# Mutational analysis of a nanobody against a DUF6908 domain

A site that intersperses methionines and aromatic rings with charged groups poses a problem of balance: a binder must cover nonpolar surface without stranding polar atoms away from water. The site examined here spanned helix, strand and loop regions of a DUF6908 domain-containing protein from the PVC group, and the binder was a 121-residue nanobody (VHH). All structures and outcomes were computed by structure prediction, and none was checked by experiment.

Target sequence: MKALNKNTQAILDRLIAIAKAGGGHTKIDNAPGHFMAACVEIIGKVDGHNDLVSVAHYGEQNGDAMRDPDIVFEVSEIHAWPISYRNDYMGINNEAVEYDENGMFHGCRRKMQADITDCANMLLRNIAAQQGI

Starting nanobody: QVQLQESGGGLVQPGGSLRLSCAASGRISSDSSMSWFRQAPGKEREFVAVAMSGLNARFYADSVQGRFTVSRDDAKNTVYLQMNSLKPEDTAVYYCAIRPNYGLVERIDYWGQGTQVTVSA

The predicted pose of the binder on its target:
């Protein structure tokens, strides 16, 4: 699996720390009306110990929340790997990493996962710049 | 401020190929995405493909995966859609769209005028 760049990993670590301080979720909205909030949520666990973390922007269409995007990360002690990318404006829901019914690693679409990592590096860099973190 | 011009549409037999082009005028940020959407008569506009500037990432609708390829020439501010193995259900007006920046509350997308693709025996 392709890991995040070192600088973007540091950004994700800061976002996760803020989410943990907020009870497992946070909404970072330092430029309301200009930049979308960064929504960070710990949404589960896999492989017994690794957290699943969502980092998302939400838009709105006809009263519905629209993920734009929502990238989910598997977070280990050493690295974070993006595992899925969702964008509701495009109808995209790409799950690059699969887990079995016990939450254990089952497979990886390697090219898709690497493409999501490239998107995740851009998303996190943009959040840091836009939100001042 | 960004104007988009599609070209390359036309009439083609099933199994044939077409290459659409979309040239953008004006300044486009390095973080912009360039997308293709399509709309058949009486249907809602649907996503086809996206190319992200500065990234190798390409995403496709399930209905075109493996048949269509999106690419981008940044020197020409142009996005392309190579459509192979065309089917009658691909008949639509194809639009290119540019989203210049990520993360803005005000979602600004620039759209072209569209180019007709007709797949008919």
């Amino acid at each position: 699996m392709k890991a995040l760049n070192k600088n973007t990993q540091a950004i994700l670590d800061r976002l996760i720390a803020i989410a943990k301080a907020g009870g497992g979720h946070t909404k970072i909205d330092n430029a309301p009306g200009h930049f979308m909030a960064a929504c960070v949520e710990i949404i589960g666990k896999v492989d017994g110990h690794n957290d699943l973390v969502s980092v998302a922007h939400y838009g709105e269409q006809n009263g519905d929340a629209m993920r734009d995007p929502d990238i989910v990360f598997e977070v280990s002690e050493i690295h974070a790997w993006p595992i899925s990318y969702r964008n509701d404006y495009m109808g995209i829901n790409n799950e690059a990493v699969e887990y079995d019914e016990n939450g254990m690693f089952h497979g990886c679409r390697r090219k898709m996962q690497a493409d999501i990592t490239d998107c995740a590096n851009m998303l996190l860099r943009n959040i840091a710049a836009q939100q001042g973190i | 401020q960004v104007q988009l011009q599609e070209s390359g549409g036309g009439l083609v037999q099933p199994g044939g190929s077409l290459r659409l082009s979309c040239a953008a005028s004006g300044r486009i940020s390095s973080d912009s995405s360039m997308s293709w959407f399509r709309q058949a008569p009486g249907k809602e506009r649907e996503f086809v493909a996206v190319a992200m500037s500065g990234l190798n990432a390409r995403f496709y609708a399930d209905s075109v995966q493996g048949r269509f390829t999106v690419s981008r020439d940044d020197a020409k501010n142009t996005v392309y859609l190579q459509m192979n193995s065309l089917k009658p259900e691909d008949t639509a007006v194809y639009y290119c769209a540019i989203r210049p920046n990520y993360g803005l509350v005000e979602r600004i997308d620039y759209w072209g005028q569209g180019t007709q693709v007709t797949v008919s025996a």

Residues were numbered sequentially along each chain, not by an antibody convention. All mutations were in the nanobody. Each mutant was built on and compared with the parent, meaning the best design up to that point.

## CDR1 and the aromatic and loop contacts

S35R replaced a CDR1 serine that had no consistent contact with the target. The mutation was predicted to be severely damaging, and the starting design remained the parent. The mutant could not be placed reliably on the target, so its contacts were unknown. A long, charged side chain may have been hard to accommodate near the nonpolar target M90.

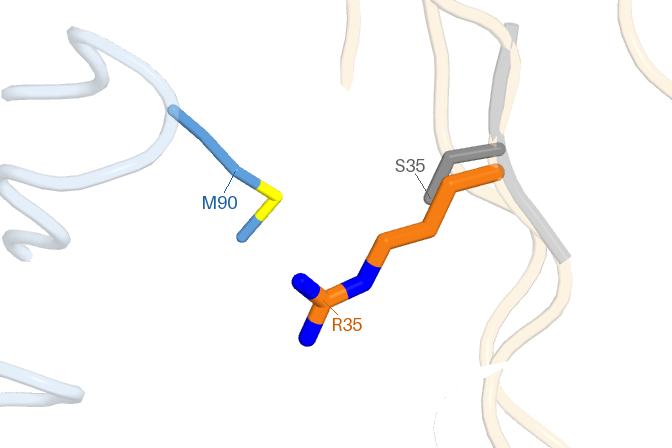
S35R is shown with target M90, with the old side chain in gray, the new one in orange and target residues in blue, as in all close-ups. Each close-up shows one of several predicted models, with close polar atoms joined by dashes; only those that persist from model to model count as bonds in the text.

G103D added a side chain to a CDR3 glycine whose backbone was hydrogen-bonded to that of target M36. It was predicted to be tolerated, with no clear gain, and was not retained. The aspartate kept the backbone pairing and formed hydrogen bonds to target N126 and Q130, while nanobody Y102 lost its backbone bond to Q130. These gains and losses may have offset each other.

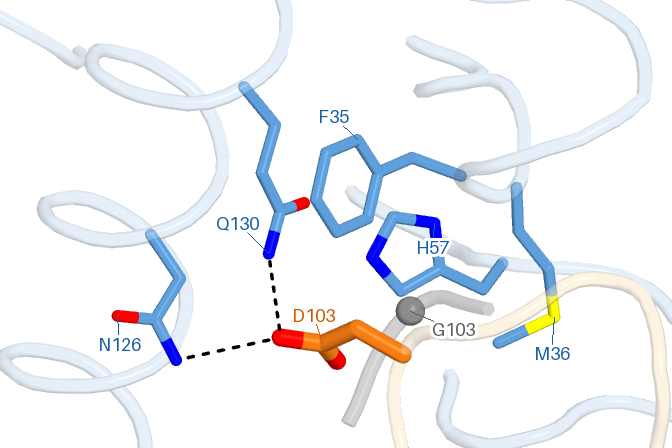
G103D is shown with target F35, M36, H57, N126 and Q130.

F59Y/L104G/R107Y altered three contacting residues. F59 in CDR2 had rested against target Y85, I92 and C119. In CDR3, L104 had covered target H34 and F35, and R107 had formed a salt bridge with target D68 while lying against Y89. The mutant scored far below the parent and was discarded. No dependable binding geometry emerged. An added hydroxyl in nonpolar surroundings, a missing leucine side chain and a lost charge were all plausible causes, which this mutant could not separate.

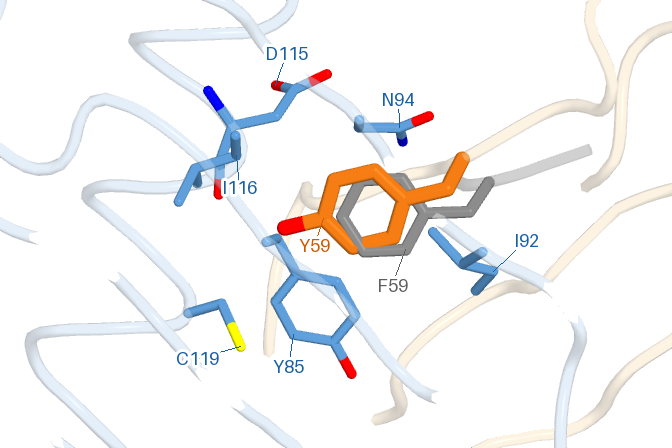
F59Y is shown with target Y85, I92, N94, D115, I116 and C119.

Y102R exchanged a CDR3 tyrosine that touched target M122 and bonded through its backbone to target Q130. The modelled interface deteriorated, and the parent was kept. Arginine still reached M122, but the bond to Q130 disappeared without replacement. A flexible, charged chain perhaps supported this part of the loop less well than a ring.

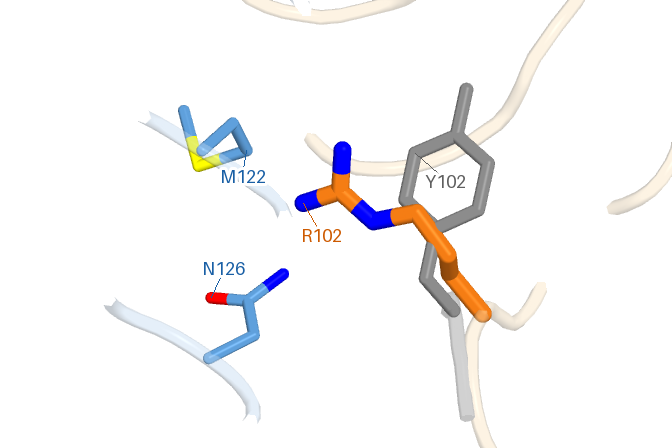
Y102R is shown with target M122 and N126.

## CDR2 and the flanks of CDR3

M52F/S53W/V105E combined changes in two loops. In CDR2, M52 had contacted target C119, and S53 had no persistent partner. In CDR3, V105 had lain along target G33, H34, F35 and M36, pairing its backbone with that of H34. This combination was predicted to be advantageous and became the parent.

F52 reached target M122 as well as C119, whereas W53 made no regular contact. E105 preserved the valine's interactions and added a hydrogen bond to the backbone of target G33, although it lay near the like charge of target D29. Broader packing and the new hydrogen bond could each have helped, but no single mutation could be credited.

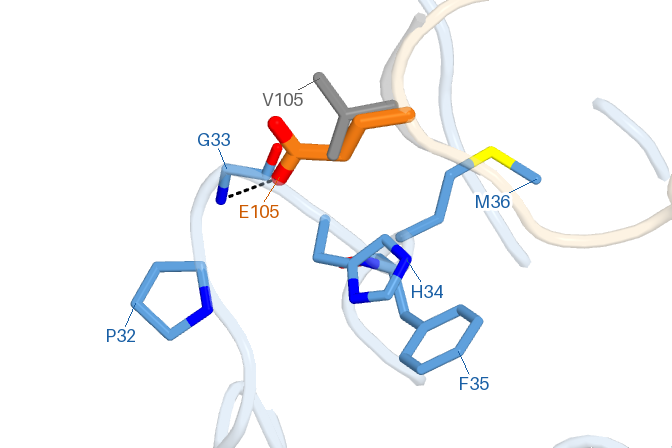
V105E is shown with target P32, G33, H34, F35 and M36.

R99F removed a CDR3 arginine that formed a salt bridge with target D68. The modelled interface improved, and the mutation was carried forward. F99 settled against target M90, which the nanobody's framework F37 now also touched, and nanobody R58 gained a backbone hydrogen bond to target D115. Enclosing the methionine with aromatic rings was probably worth more than the lost ion pair, especially as nanobody R107 remained available to D68.

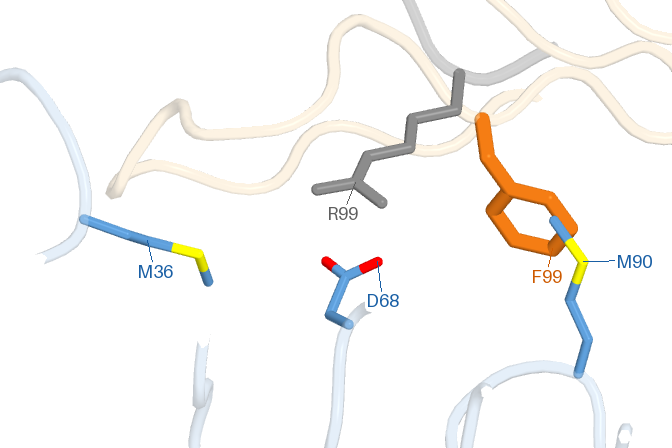
R99F is shown with target M36, D68 and M90.

E105I replaced the glutamate that ran along target G33 to M36, bonded to the G33 backbone and sat close to target D29. The mutant scored below the parent, so glutamate stayed. Isoleucine kept the packing and the backbone pairing with target H34, but lost the bond to G33. That polar contact apparently outweighed any repulsion from D29, although this comparison did not test glutamate directly against the original valine.

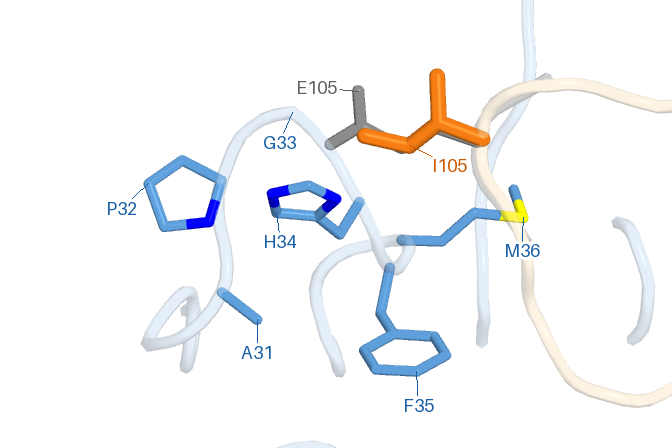
E105I is shown with target A31, P32, G33, H34, F35 and M36.

## The helical face

D31N neutralized a CDR1 aspartate that only grazed target M122 and N126. The modelled interface was essentially unchanged, and the mutation was not adopted. Asparagine formed a hydrogen bond to N126. At this peripheral position, such a bond may have offered little over contact with water.

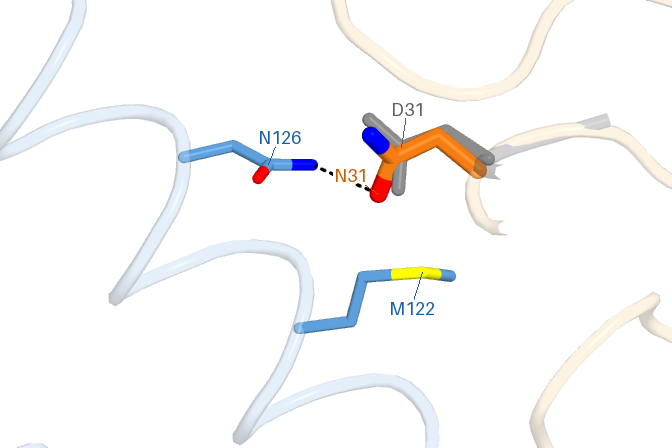
D31N is shown with target M122 and N126.

A57F enlarged a CDR2 alanine that sat against target D115. It was predicted to be highly damaging and was dropped. The prediction yielded no trustworthy arrangement of the complex. Since a methyl group already reached the helix, there was probably too little room for a phenyl ring.

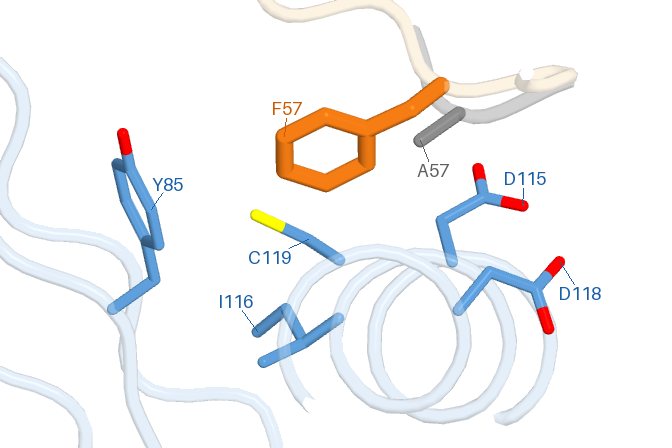
A57F is shown with target Y85, D115, I116, D118 and C119.

L55E introduced a charge at a CDR2 leucine that covered target C119 and M122. The mutant scored below the parent, which was retained. Glutamate kept the M122 contact and formed a salt bridge with target R125, but it left C119 and approached the negative charge of target D118. Nanobody R58 also lost its backbone bond to target D115. The salt bridge presumably failed to repay the repulsion and the reduced nonpolar coverage.

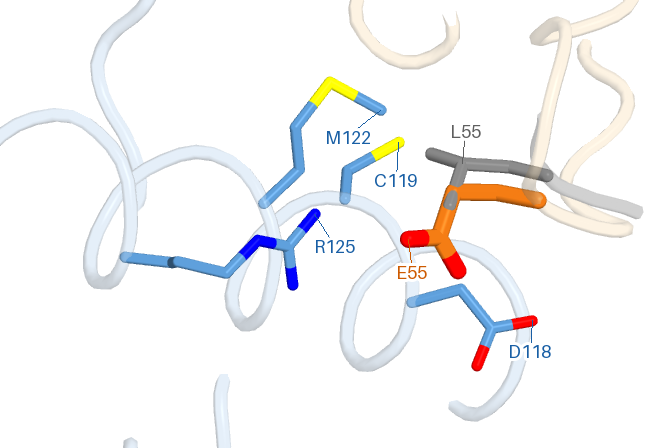
L55E is shown with target D118, C119, M122 and R125.

## The methionine loop and surrounding contacts

S35I changed the CDR1 serine, which in the current parent lightly brushed target M90. The mutation was predicted to be advantageous and was incorporated into the parent. Isoleucine packed against M90, and nanobody F99 gained contact with target Y89, although the backbone bond from nanobody R58 to target D115 was lost. Together with the arginine result, this suggested a confined space suited to a moderately sized nonpolar side chain.

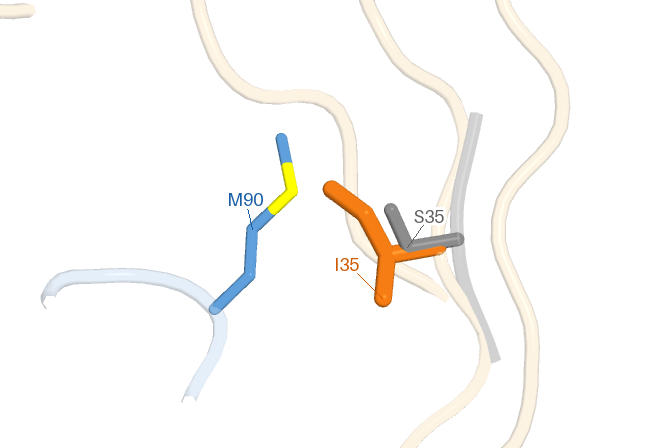
S35I is shown with target M90.

R58M substituted a CDR2 arginine that had only marginal contact with target D115. The mutant scored about level with the parent and was not kept. M58 formed a backbone hydrogen bond to D115, an interaction that requires no particular side chain. That bond had come and gone in both better and worse mutants, so it seemed a poor guide to the outcome.

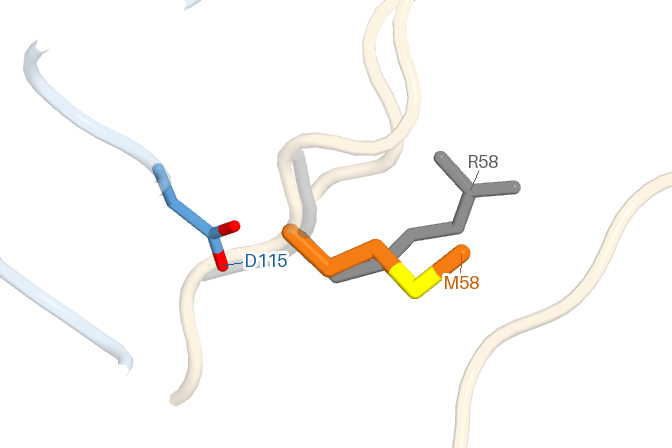
R58M is shown with target D115.

Y102H placed a smaller ring at the CDR3 tyrosine, which by then lay against target F35 and N126 and retained its backbone bond to target Q130. The substitution was predicted to be tolerated but neutral, and tyrosine was kept. Histidine gave up the packing yet preserved the Q130 bond, and nanobody R58 regained its bond to target D115. Because arginine had lost the Q130 bond and fared worse, backbone placement may have mattered more here than extensive packing.

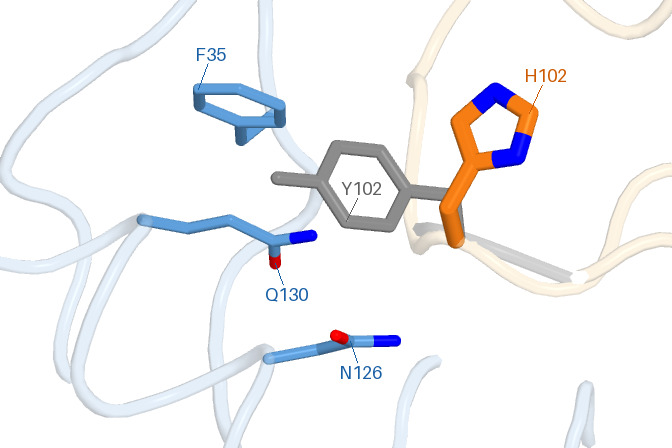
Y102H is shown with target F35, N126 and Q130.

S33Y put a large ring on a CDR1 serine that scarcely reached target M90. The modelled interface deteriorated, leaving the parent in place. Y33 contacted M90, but nanobody F99 no longer did, and nanobody Y102 shifted from target F35 to M122. The tyrosine appeared to compete for space that was already well used.

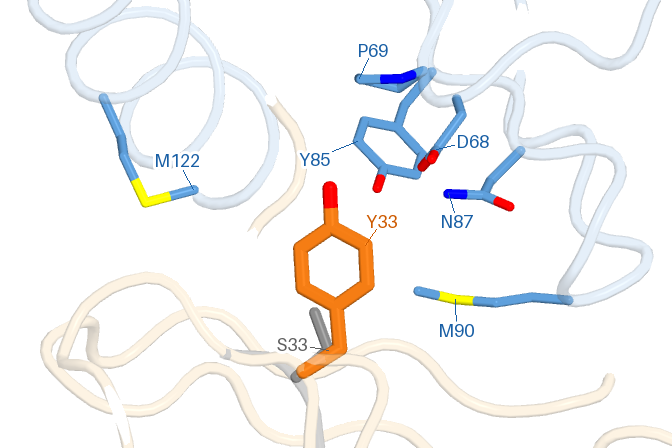
S33Y is shown with target D68, P69, Y85, N87, M90 and M122.

R107Y, this time alone, replaced the CDR3 arginine that paired with target D68 and lay against target Y89. The mutant scored far below the parent and was rejected. Tyrosine made only slight contact with D68 and lost the Y89 packing, while nanobody V50 parted from target M90. With R99 already replaced, the mutation removed the remaining salt bridge to D68, probably leaving that carboxylate poorly compensated. It may also have contributed to the earlier triple mutant's result, although that parent still carried R99.

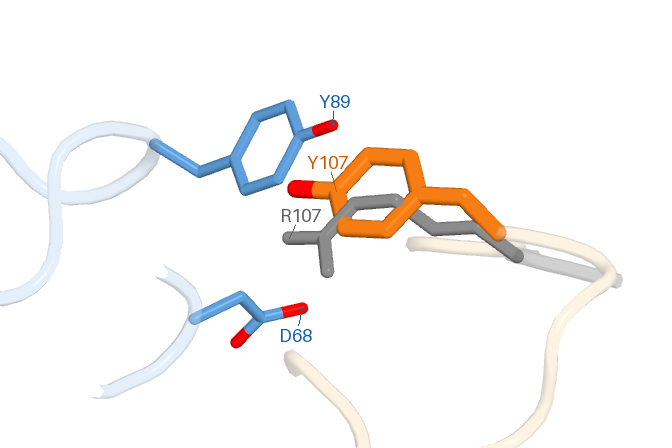
R107Y is shown with target D68 and Y89.

## The assembled interface

The best design overall carried S35I/M52F/S53W/R99F/V105E. It scored far above the starting nanobody, and its interface was predicted with confidence.

Final nanobody: QVQLQESGGGLVQPGGSLRLSCAASGRISSDSSMIWFRQAPGKEREFVAVAFWGLNARFYADSVQGRFTVSRDDAKNTVYLQMNSLKPEDTAVYYCAIFPNYGLEERIDYWGQGTQVTVSA

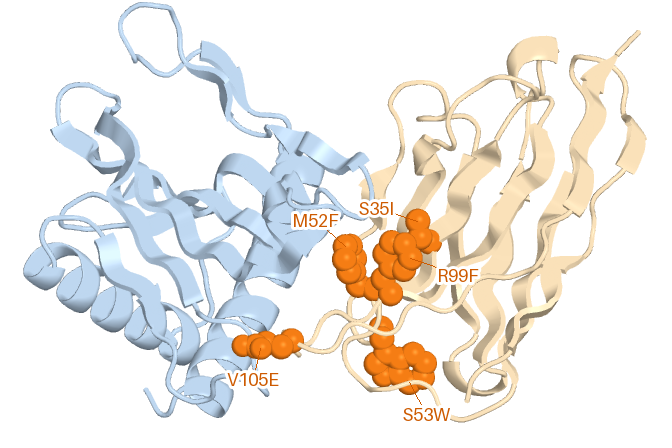
The final complex is shown with the target in pale blue, the nanobody in pale orange and the side chains that differ from the start as orange spheres.

The predictions favored a nonpolar enclosure for target M90, supplied by nanobody I35, F37, V50 and F99. On the helix and neighboring strands, the preferred design used hydrophobic F52, L55 and F59, with framework F47, to cover target C119, M122, Y85 and I92. A small residue suited nanobody position 57.

The favored polar features were R107, paired with target D68, and a CDR3 backbone bonded through positions 102, 103 and 105 to target Q130, M36 and H34. Nanobody position 102 accepted tyrosine or histidine, and position 105 preferred glutamate, which reached the target G33 backbone, over isoleucine.

The predictions argued against arginine at nanobody positions 35 and 102, large rings at 33 and 57, a negative charge at 55 and replacement of R107 by tyrosine. Additional hydrogen bonds from positions 31, 58 and 103 brought no clear predicted benefit.